# Side-chain recognition between a nanobody and a bacterial GrpB family protein

The starting design was a 126-residue nanobody directed at a bacterial GrpB family protein. All structures here were computed, and every gain or loss of binding is likewise an estimate, not a measurement.

Target sequence: MSFPTSEDVPISVVPYSAAWPGLFAAEARVLRAALQPWLVGEVEHIGSTAVVGLSAKPVIDIMAPVRDLESSRQAIAAAQSVGYCYFPYKPDEMHWFCKPSPAVRTHHLHLIPWRSQLWQERLAFRDALRRSSSLAQQYESLKLQLAARYPLDREAYTEAKAPFIASVLSAWREGLPSAA

Starting nanobody: QVQLVESGGGLVQAGGSLRLSCAASGRISSNFIMGWFRQAQGKEREFVATIWGSADNTYYTNSVKGRFTISRDDATNTVYLQMNSLKPEDTAIYYCAANRDPESFEVYSSRSYKYWGQGTQVTVSS

Predicted structure:
Amino acid sequence: MSFPTSEDVPISVVPYSAAWPGLFAAEARVLRAALQPWLVGEVEHIGSTAVVGLSAKPVIDIMAPVRDLESSRQAIAAAQSVGYCYFPYKPDEMHWFCKPSPAVRTHHLHLIPWRSQLWQERLAFRDALRRSSSLAQQYESLKLQLAARYPLDREAYTEAKAPFIASVLSAWREGLPSAA
Amino acid sequence: QVQLVESGGGLVQAGGSLRLSCAASGRISSNFIMGWFRQAQGKEREFVATIWGSADNTYYTNSVKGRFTISRDDATNTVYLQMNSLKPEDTAIYYCAANRDPESFEVYSSRSYKYWGQGTQVTVSS
């Protein structure tokens, strides 16, 4: 049974923009000031826009470390005060936000417990791509192929990336280089 | 499994009002993104409104802004569509829809909603 659509927007994977590090840095300054009472470490640029030269959807993913989800609940209001929209997505793992709205995304914010499994995996994946241009190129080719194959199916696009991500994280957990 | 059941449809004169309800059952939490779509005879299903958690995160198609209001009662796990100043062109089957994954979610796209109700008919007579 097909459903009619009211103007689906295709997945847009664009060439790396030299502006992305500056956009992260500007937003990180705002977030450090707003979230300072709950931060226990550095605000991190994560996701594909954090890898120089890597084509990506133009959304700046930001990860900020908190002690735990319960003690950082007031940080939700603080993030909202600087333009983030909260949604309780995976609320046992993180506080999740988008900006400036669910309909228009320029930033995603992830408040994640310091040194949790999720925190470590997010950094491990980013760092594997930063250290290996070959691995970054493989991921880029995969993303471009999937965007062409699933231009209107963001869930299929996301699911089809999962084996690649899992393979990189498996190598990291075993202590092996991801793309030696 | 999530089930969505719409109610409140019917026949109403132009300028009148209706309130649609969508009761969610099964293993659902208040963390679902909930919305309404409609399909007029011979046309494609179109986005009407969606709500993200609280009332502050509501979105409407342009033709219903100012006339329709989406709201949510978390205690009863029910989403409402208050439809005021109804016009004959609002005549359609109205569907409740839901999803819980906001990362890849596109507010206006029916493909982003994973759960659907059976629909309720709204007919606006001139």

Residues are numbered sequentially along each chain, not by an antibody convention. The binder sat mainly on target loops, with CDR3 making most of the contacts. Its Pro102 and Glu103 lay against the target's Tyr89 and Trp96 and, with Phe105, formed backbone hydrogen bonds to target Arg105. Binder Glu106, Arg111 and Lys114 made salt bridges with target Arg154, Asp8 and Glu155, respectively. From CDR1 and CDR2, Ile33 and Trp52 rested on target Phe87. This design was the first running best.

1. For the F105D/Y108F/R111Y mutant, the predicted verdict was a severely impaired binder. In CDR3, Phe105 had hydrogen-bonded to target Arg105, Tyr108 had rested on target Ala103, and Arg111 had paired with target Asp8. The mutant could not be placed reliably, so its new contacts were unknown and no single substitution could be blamed.

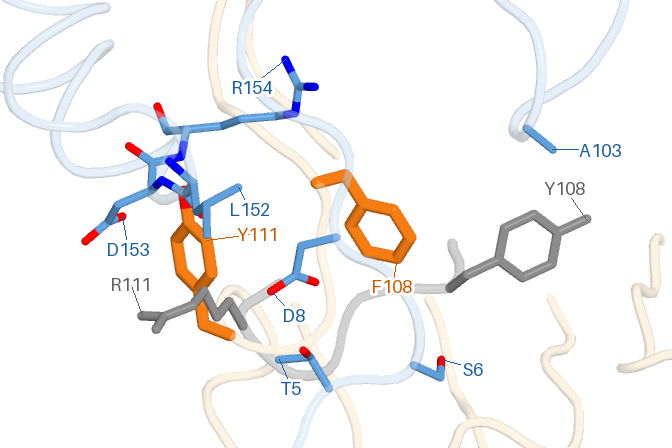
Y108F and R111Y, overlaid on the earlier pose near target Asp8, Ala103 and Leu152, with old side chains gray, new ones orange and target residues blue. Each close-up shows one of several predicted models, with close polar atoms joined by dashes; some don't hold up in repeat predictions, and the text doesn't count them.

2. With R100D/F105D/V107I, computed affinity fell far below the running best. Binder Arg100 had only grazed target Phe87 and Tyr89, while Val107 had lain against target Pro102 and Ala103. No dependable pose emerged, but two new carboxylates in CDR3, one replacing an aromatic ring, may have unsettled the loop.

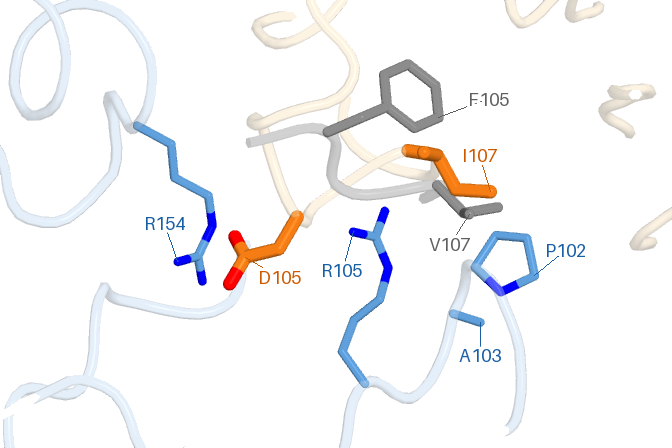
F105D and V107I, overlaid on the earlier pose near target Pro102, Ala103 and Arg105.

3. Given F105D/Y108F/S110R, binding was expected to be greatly diminished. Binder Ser110 had been at the margin of target Asp8, where arginine might offer a complementary charge, but the pose was too uncertain to show any pairing. F105D was common to all the mutants so far and therefore came under suspicion.

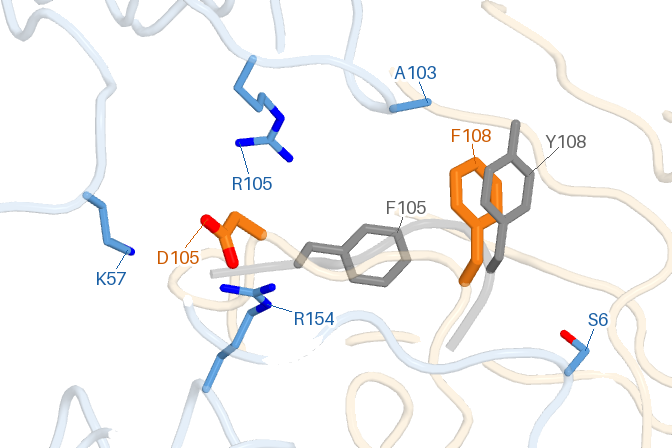
Y108F and F105D, overlaid on the earlier pose near target Ala103 and Arg105.

4. The E106R/Y108F mutant was modelled as a much poorer binder. Binder Glu106 had formed a salt bridge with target Arg154, and the substitution exchanged that attraction for a potential repulsion. This was a plausible cause, although the placement was unreliable and position 108 had also lost its hydroxyl.

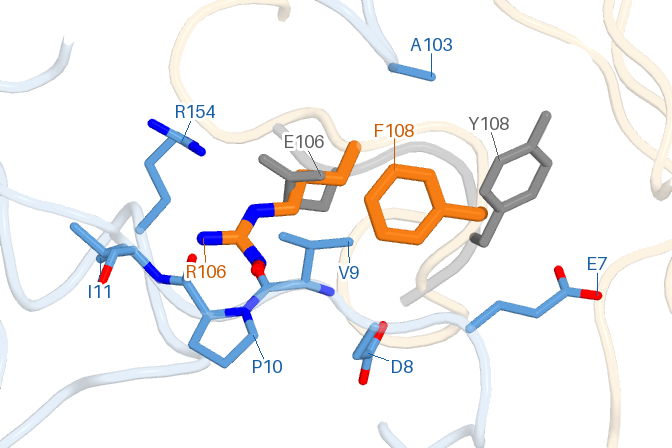
Y108F and E106R near target Ala103 and Arg154.

5. With N31V/Y59S/R111Y/K114R, predicted affinity dropped sharply. Asn31 in CDR1 had touched target Pro88, and Tyr59 in CDR2 had covered target Ser101 to Ala103, a surface too broad for serine. Position 114 kept the positive charge that had paired with target Glu155, whereas position 111 lost its charge. Without a trustworthy pose, these effects were inseparable.

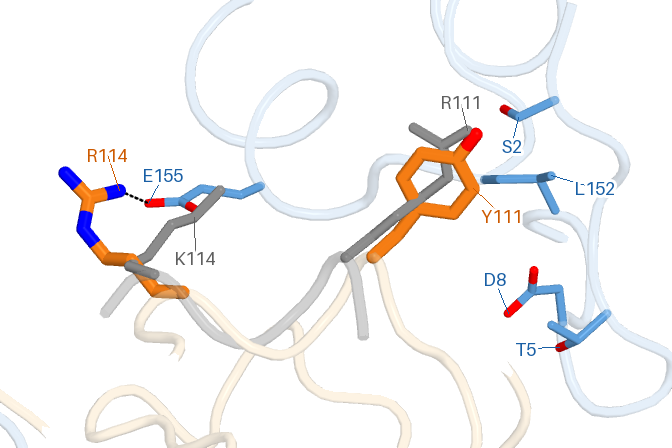
R111Y and K114R near target Asp8, Leu152 and Glu155.

6. Given D101A/S104Q, far weaker binding was expected, and no convincing pose was found. Binder Asp101 had hydrogen-bonded to target Tyr89, and Ser104 to target Thr158. Alanine has no side-chain group for such a bond, and the longer glutamine may have been ill matched to the distance.

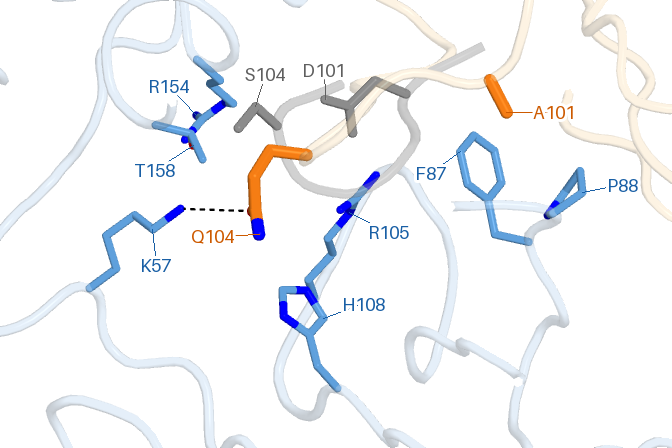
S104Q and D101A near target Phe87, Arg154 and Thr158.

7. For F32L/P102F/E103D/S110K, the computed verdict was a heavily impaired binder of uncertain orientation. Binder Phe32 and Ser110 had been peripheral, but Pro102 and Glu103 had lain against target Tyr89 and Trp96 while bonding to Arg105. Removing proline's backbone constraint and shortening its neighbour may have disturbed this arrangement.

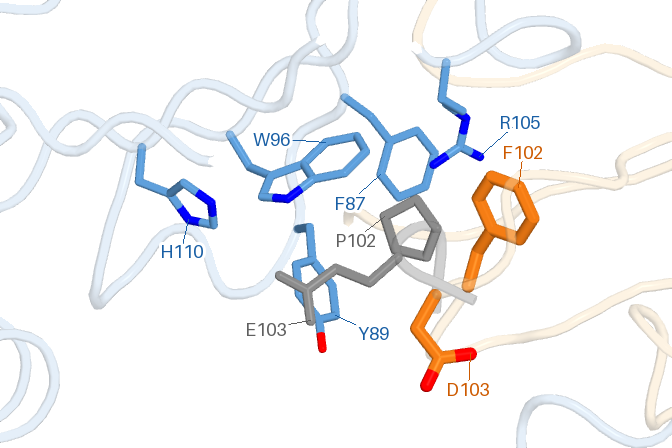
P102F and E103D, overlaid on the earlier pose near target Phe87, Tyr89, Trp96 and Arg105.

8. With I33S/W52L/R100E/E106Y, modelled affinity declined steeply. Binder Ile33 and Trp52 had both covered target Phe87, and both became smaller. Position 100 reversed its charge, and position 106 lost the carboxylate facing target Arg154. Any of these changes could have contributed, and the mutant had no settled pose.

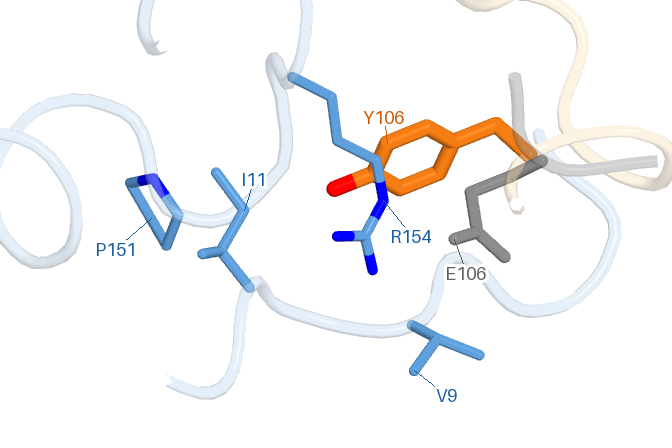
E106Y near target Pro151 and Arg154.

9. Given V107I/R111Y, binding was expected to improve. Binder Ile107 kept valine's contacts with target Pro102 and Ala103. Tyr111 gave up the salt bridge and instead lay against target Asp8 and Leu152, suggesting that a ring could serve in place of a charge there. Neither substitution could be credited separately, but their presence in mutants 1, 2 and 5 now pointed toward their companions as the trouble. Both were carried forward in the new running best.

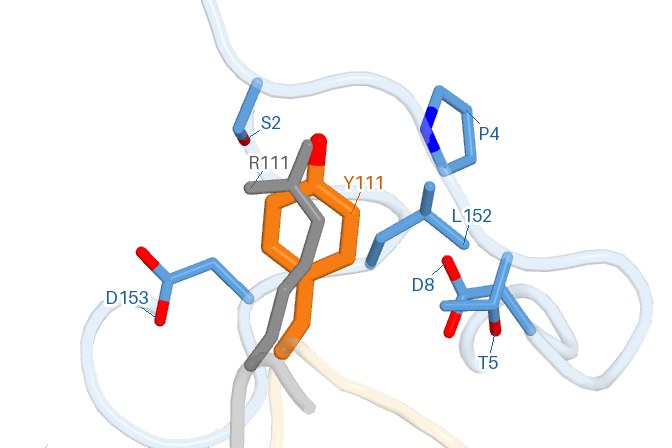
R111Y near target Pro4, Asp8, Leu152 and Asp153.

10. The N31L/F32Y/A55D/S104D mutant was predicted to be an improved binder. Binder Asp104 preserved the hydrogen bond to target Thr158 and added a salt bridge with Lys57, so a short acid appeared well suited to the site. In CDR1, Leu31 lost touch with target Pro88, while Tyr32 settled against Phe87 and Pro88. Asp55 in CDR2 just reached target Gln80. The gain belonged to the set, and all four substitutions entered the running best.

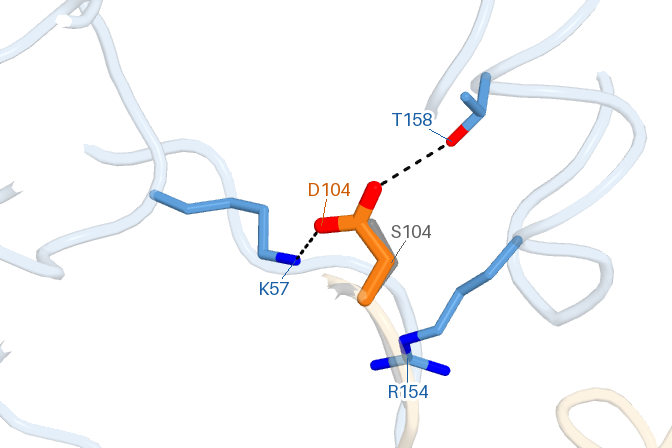
S104D near target Lys57, Arg154 and Thr158.

11. With S30A/Y32S/S54E/D101G, computed affinity was far below the running best, and the pose was unresolved. Binder Ser30, Tyr32 and Ser54 had bordered target Pro88. Losing the ring at position 32 and the Asp101 side chain that bonded to target Tyr89 may have stripped away support along this loop.

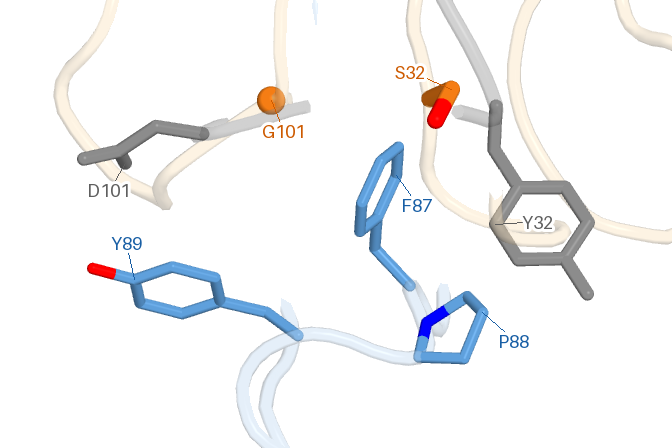
Y32S and D101G, overlaid on the earlier pose near target Phe87, Pro88 and Tyr89.

12. Given D101W/S109L/Y111K, greatly reduced binding was expected. The binder lost the groups that had hydrogen-bonded from Asp101 to target Tyr89 and from Ser109 to target Asp8. It also lost the Tyr111 ring, by then resting on target Leu152 and Asp153. Whether lysine made up any of this could not be read from the doubtful pose.

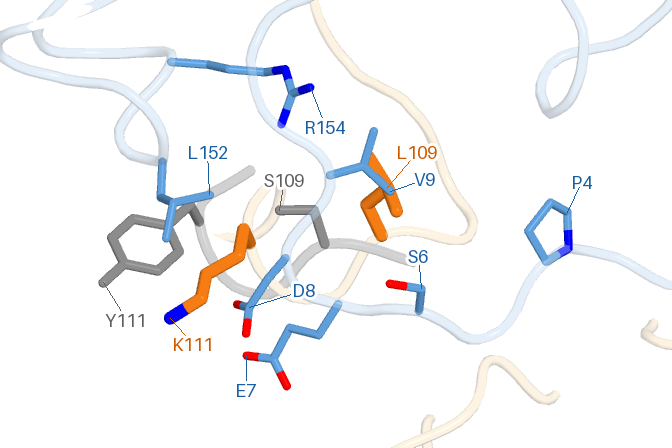
Y111K and S109L near target Asp8 and Leu152.

13. For W52Y/R100I/P102V/F105V, the modelled verdict was a badly impaired binder with no reliable placement. Binder Trp52 had spanned target Phe87, Trp96, Cys98 and Pro102, a patch that tyrosine might cover less fully. The other substitutions put β-branched residues into CDR3, possibly distorting the backbone that bonded to target Arg105.

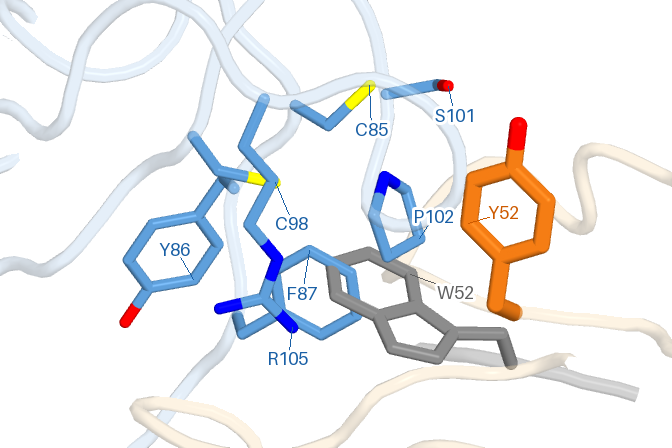
W52Y near target Phe87, Cys98 and Pro102.

14. With Y32A/F105W/Y111V, predicted affinity decreased greatly. Smaller side chains replaced the binder rings lying on target Phe87 and Pro88 and on Leu152 and Asp153, while position 105 grew bulkier. Lost packing was a reasonable inference, but there was no secure pose to confirm it.

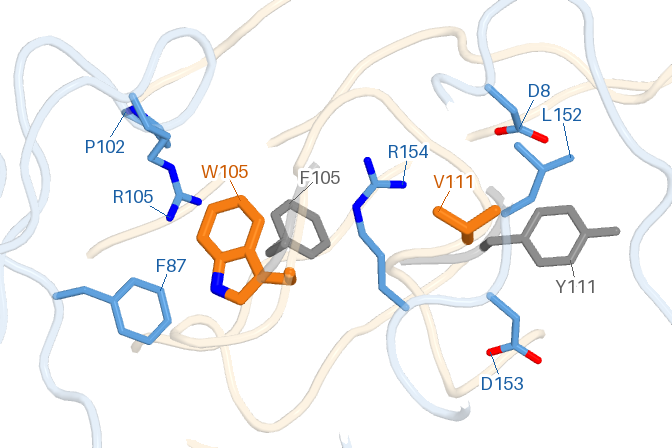
Y111V and F105W, overlaid on the earlier pose near target Arg105, Leu152 and Asp153.

15. Given D101M/E103Y/Y108W, much weaker binding was expected, with the orientation left in doubt. Binder Asp101 and Glu103 had hydrogen-bonded to target Tyr89 and Trp96, respectively, and both carboxylates were removed. Together with a larger ring beside target Ala103, the replacements may have traded specific polar contacts for poorly fitting bulk.

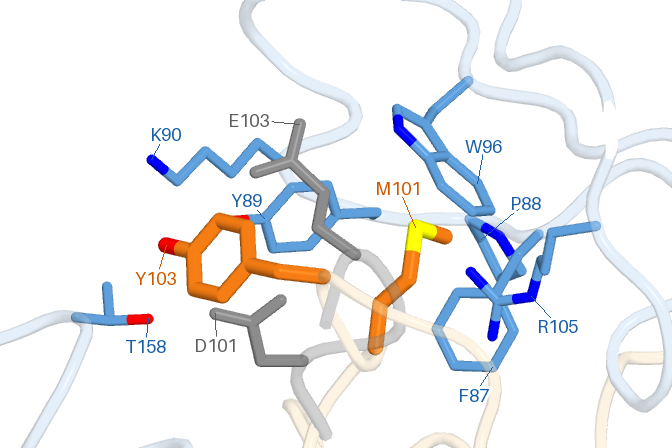
E103Y and D101M, overlaid on the earlier pose near target Tyr89, Trp96 and Arg105.

16. The Y32L/S54A/N57I mutant was computed to be a better binder. Binder Leu32 maintained the packing on target Phe87 and Pro88, so a ring seemed unnecessary there, while Ala54 lost contact with Pro88. In CDR2, Ile57 reached target Cys85 and Pro102, where asparagine had made no lasting contact. Binder Trp52 also gained Cys85, and Tyr59 hydrogen-bonded to the target's Ala103 backbone. A broader nonpolar interface may explain the joint gain, and all three substitutions joined the running best.

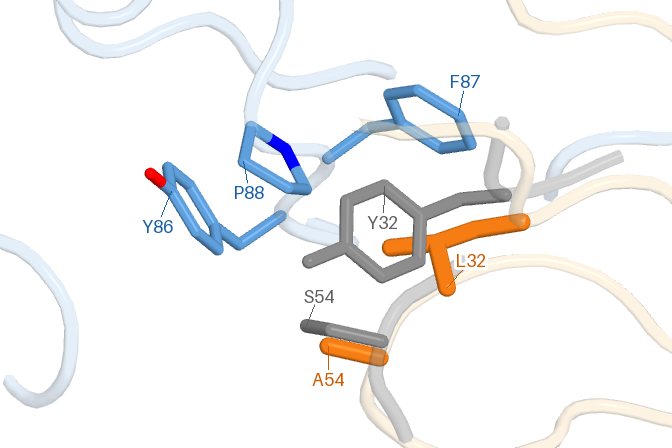
Y32L and S54A near target Tyr86, Phe87 and Pro88.

17. With F105D/Y108F, predicted affinity fell far short of the running best, and no credible pose remained. Binder Tyr108 had only brushed target Glu7 and Ala103, and Phe105 had bonded to target Arg105 through the backbone, so the contacts did not explain the loss. The phenylalanine ring may have supported the shape of CDR3, but neither substitution was ever tested alone.

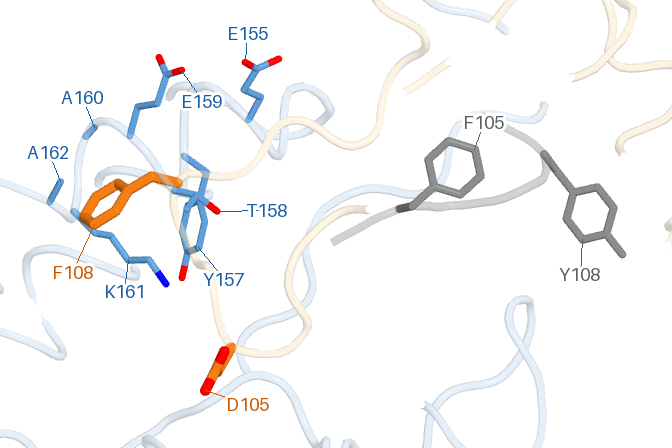
Y108F and F105D, overlaid on the earlier pose, with target Glu155, Tyr157 and Thr158 among the residues drawn.

Mutant 16 was the best design overall, predicted to bind far better than the start and with a confidently modelled interface. It carried N31L/F32L/S54A/A55D/N57I/S104D/V107I/R111Y.

Final nanobody: QVQLVESGGGLVQAGGSLRLSCAASGRISSLLIMGWFRQAQGKEREFVATIWGADDITYYTNSVKGRFTISRDDATNTVYLQMNSLKPEDTAIYYCAANRDPEDFEIYSSYSYKYWGQGTQVTVSS

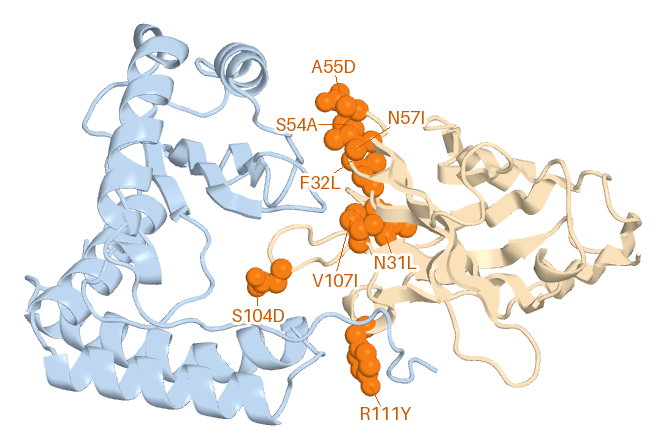
The final complex, with the target pale blue, the binder pale orange and side chains that differ from the start as orange spheres.

In this complex, binder Asp55 hydrogen-bonded to target Gln80. Framework residues Glu44 and Phe47 engaged target Thr5 to Glu7, although binder Glu46 lay near the like-charged Glu7.

The predictions favored a binder that kept its CDR3 core: Asp101, Pro102 and Glu103 against target Tyr89 and Trp96, and Phe105 with its backbone bond to target Arg105. Around target Cys85, Phe87, Pro88, Pro102 and Ala103, they favored substantial nonpolar or aromatic side chains, supplied by binder Leu32, Ile33, Trp52, Ile57, Tyr59 and Ile107. Tyr111 suited the surface at target Leu152. The preferred polar pairings were binder Asp104 with target Lys57 and Thr158, Glu106 with Arg154, Ser109 with Asp8, and Lys114 with Glu155.

Because substitutions always came in groups, the cautions apply to combinations. The predictions disfavored those that altered binder positions 101 to 103, 105 or 108, removed the acid at 106, shrank Trp52 or Tyr59, or reduced position 32 to serine or alanine.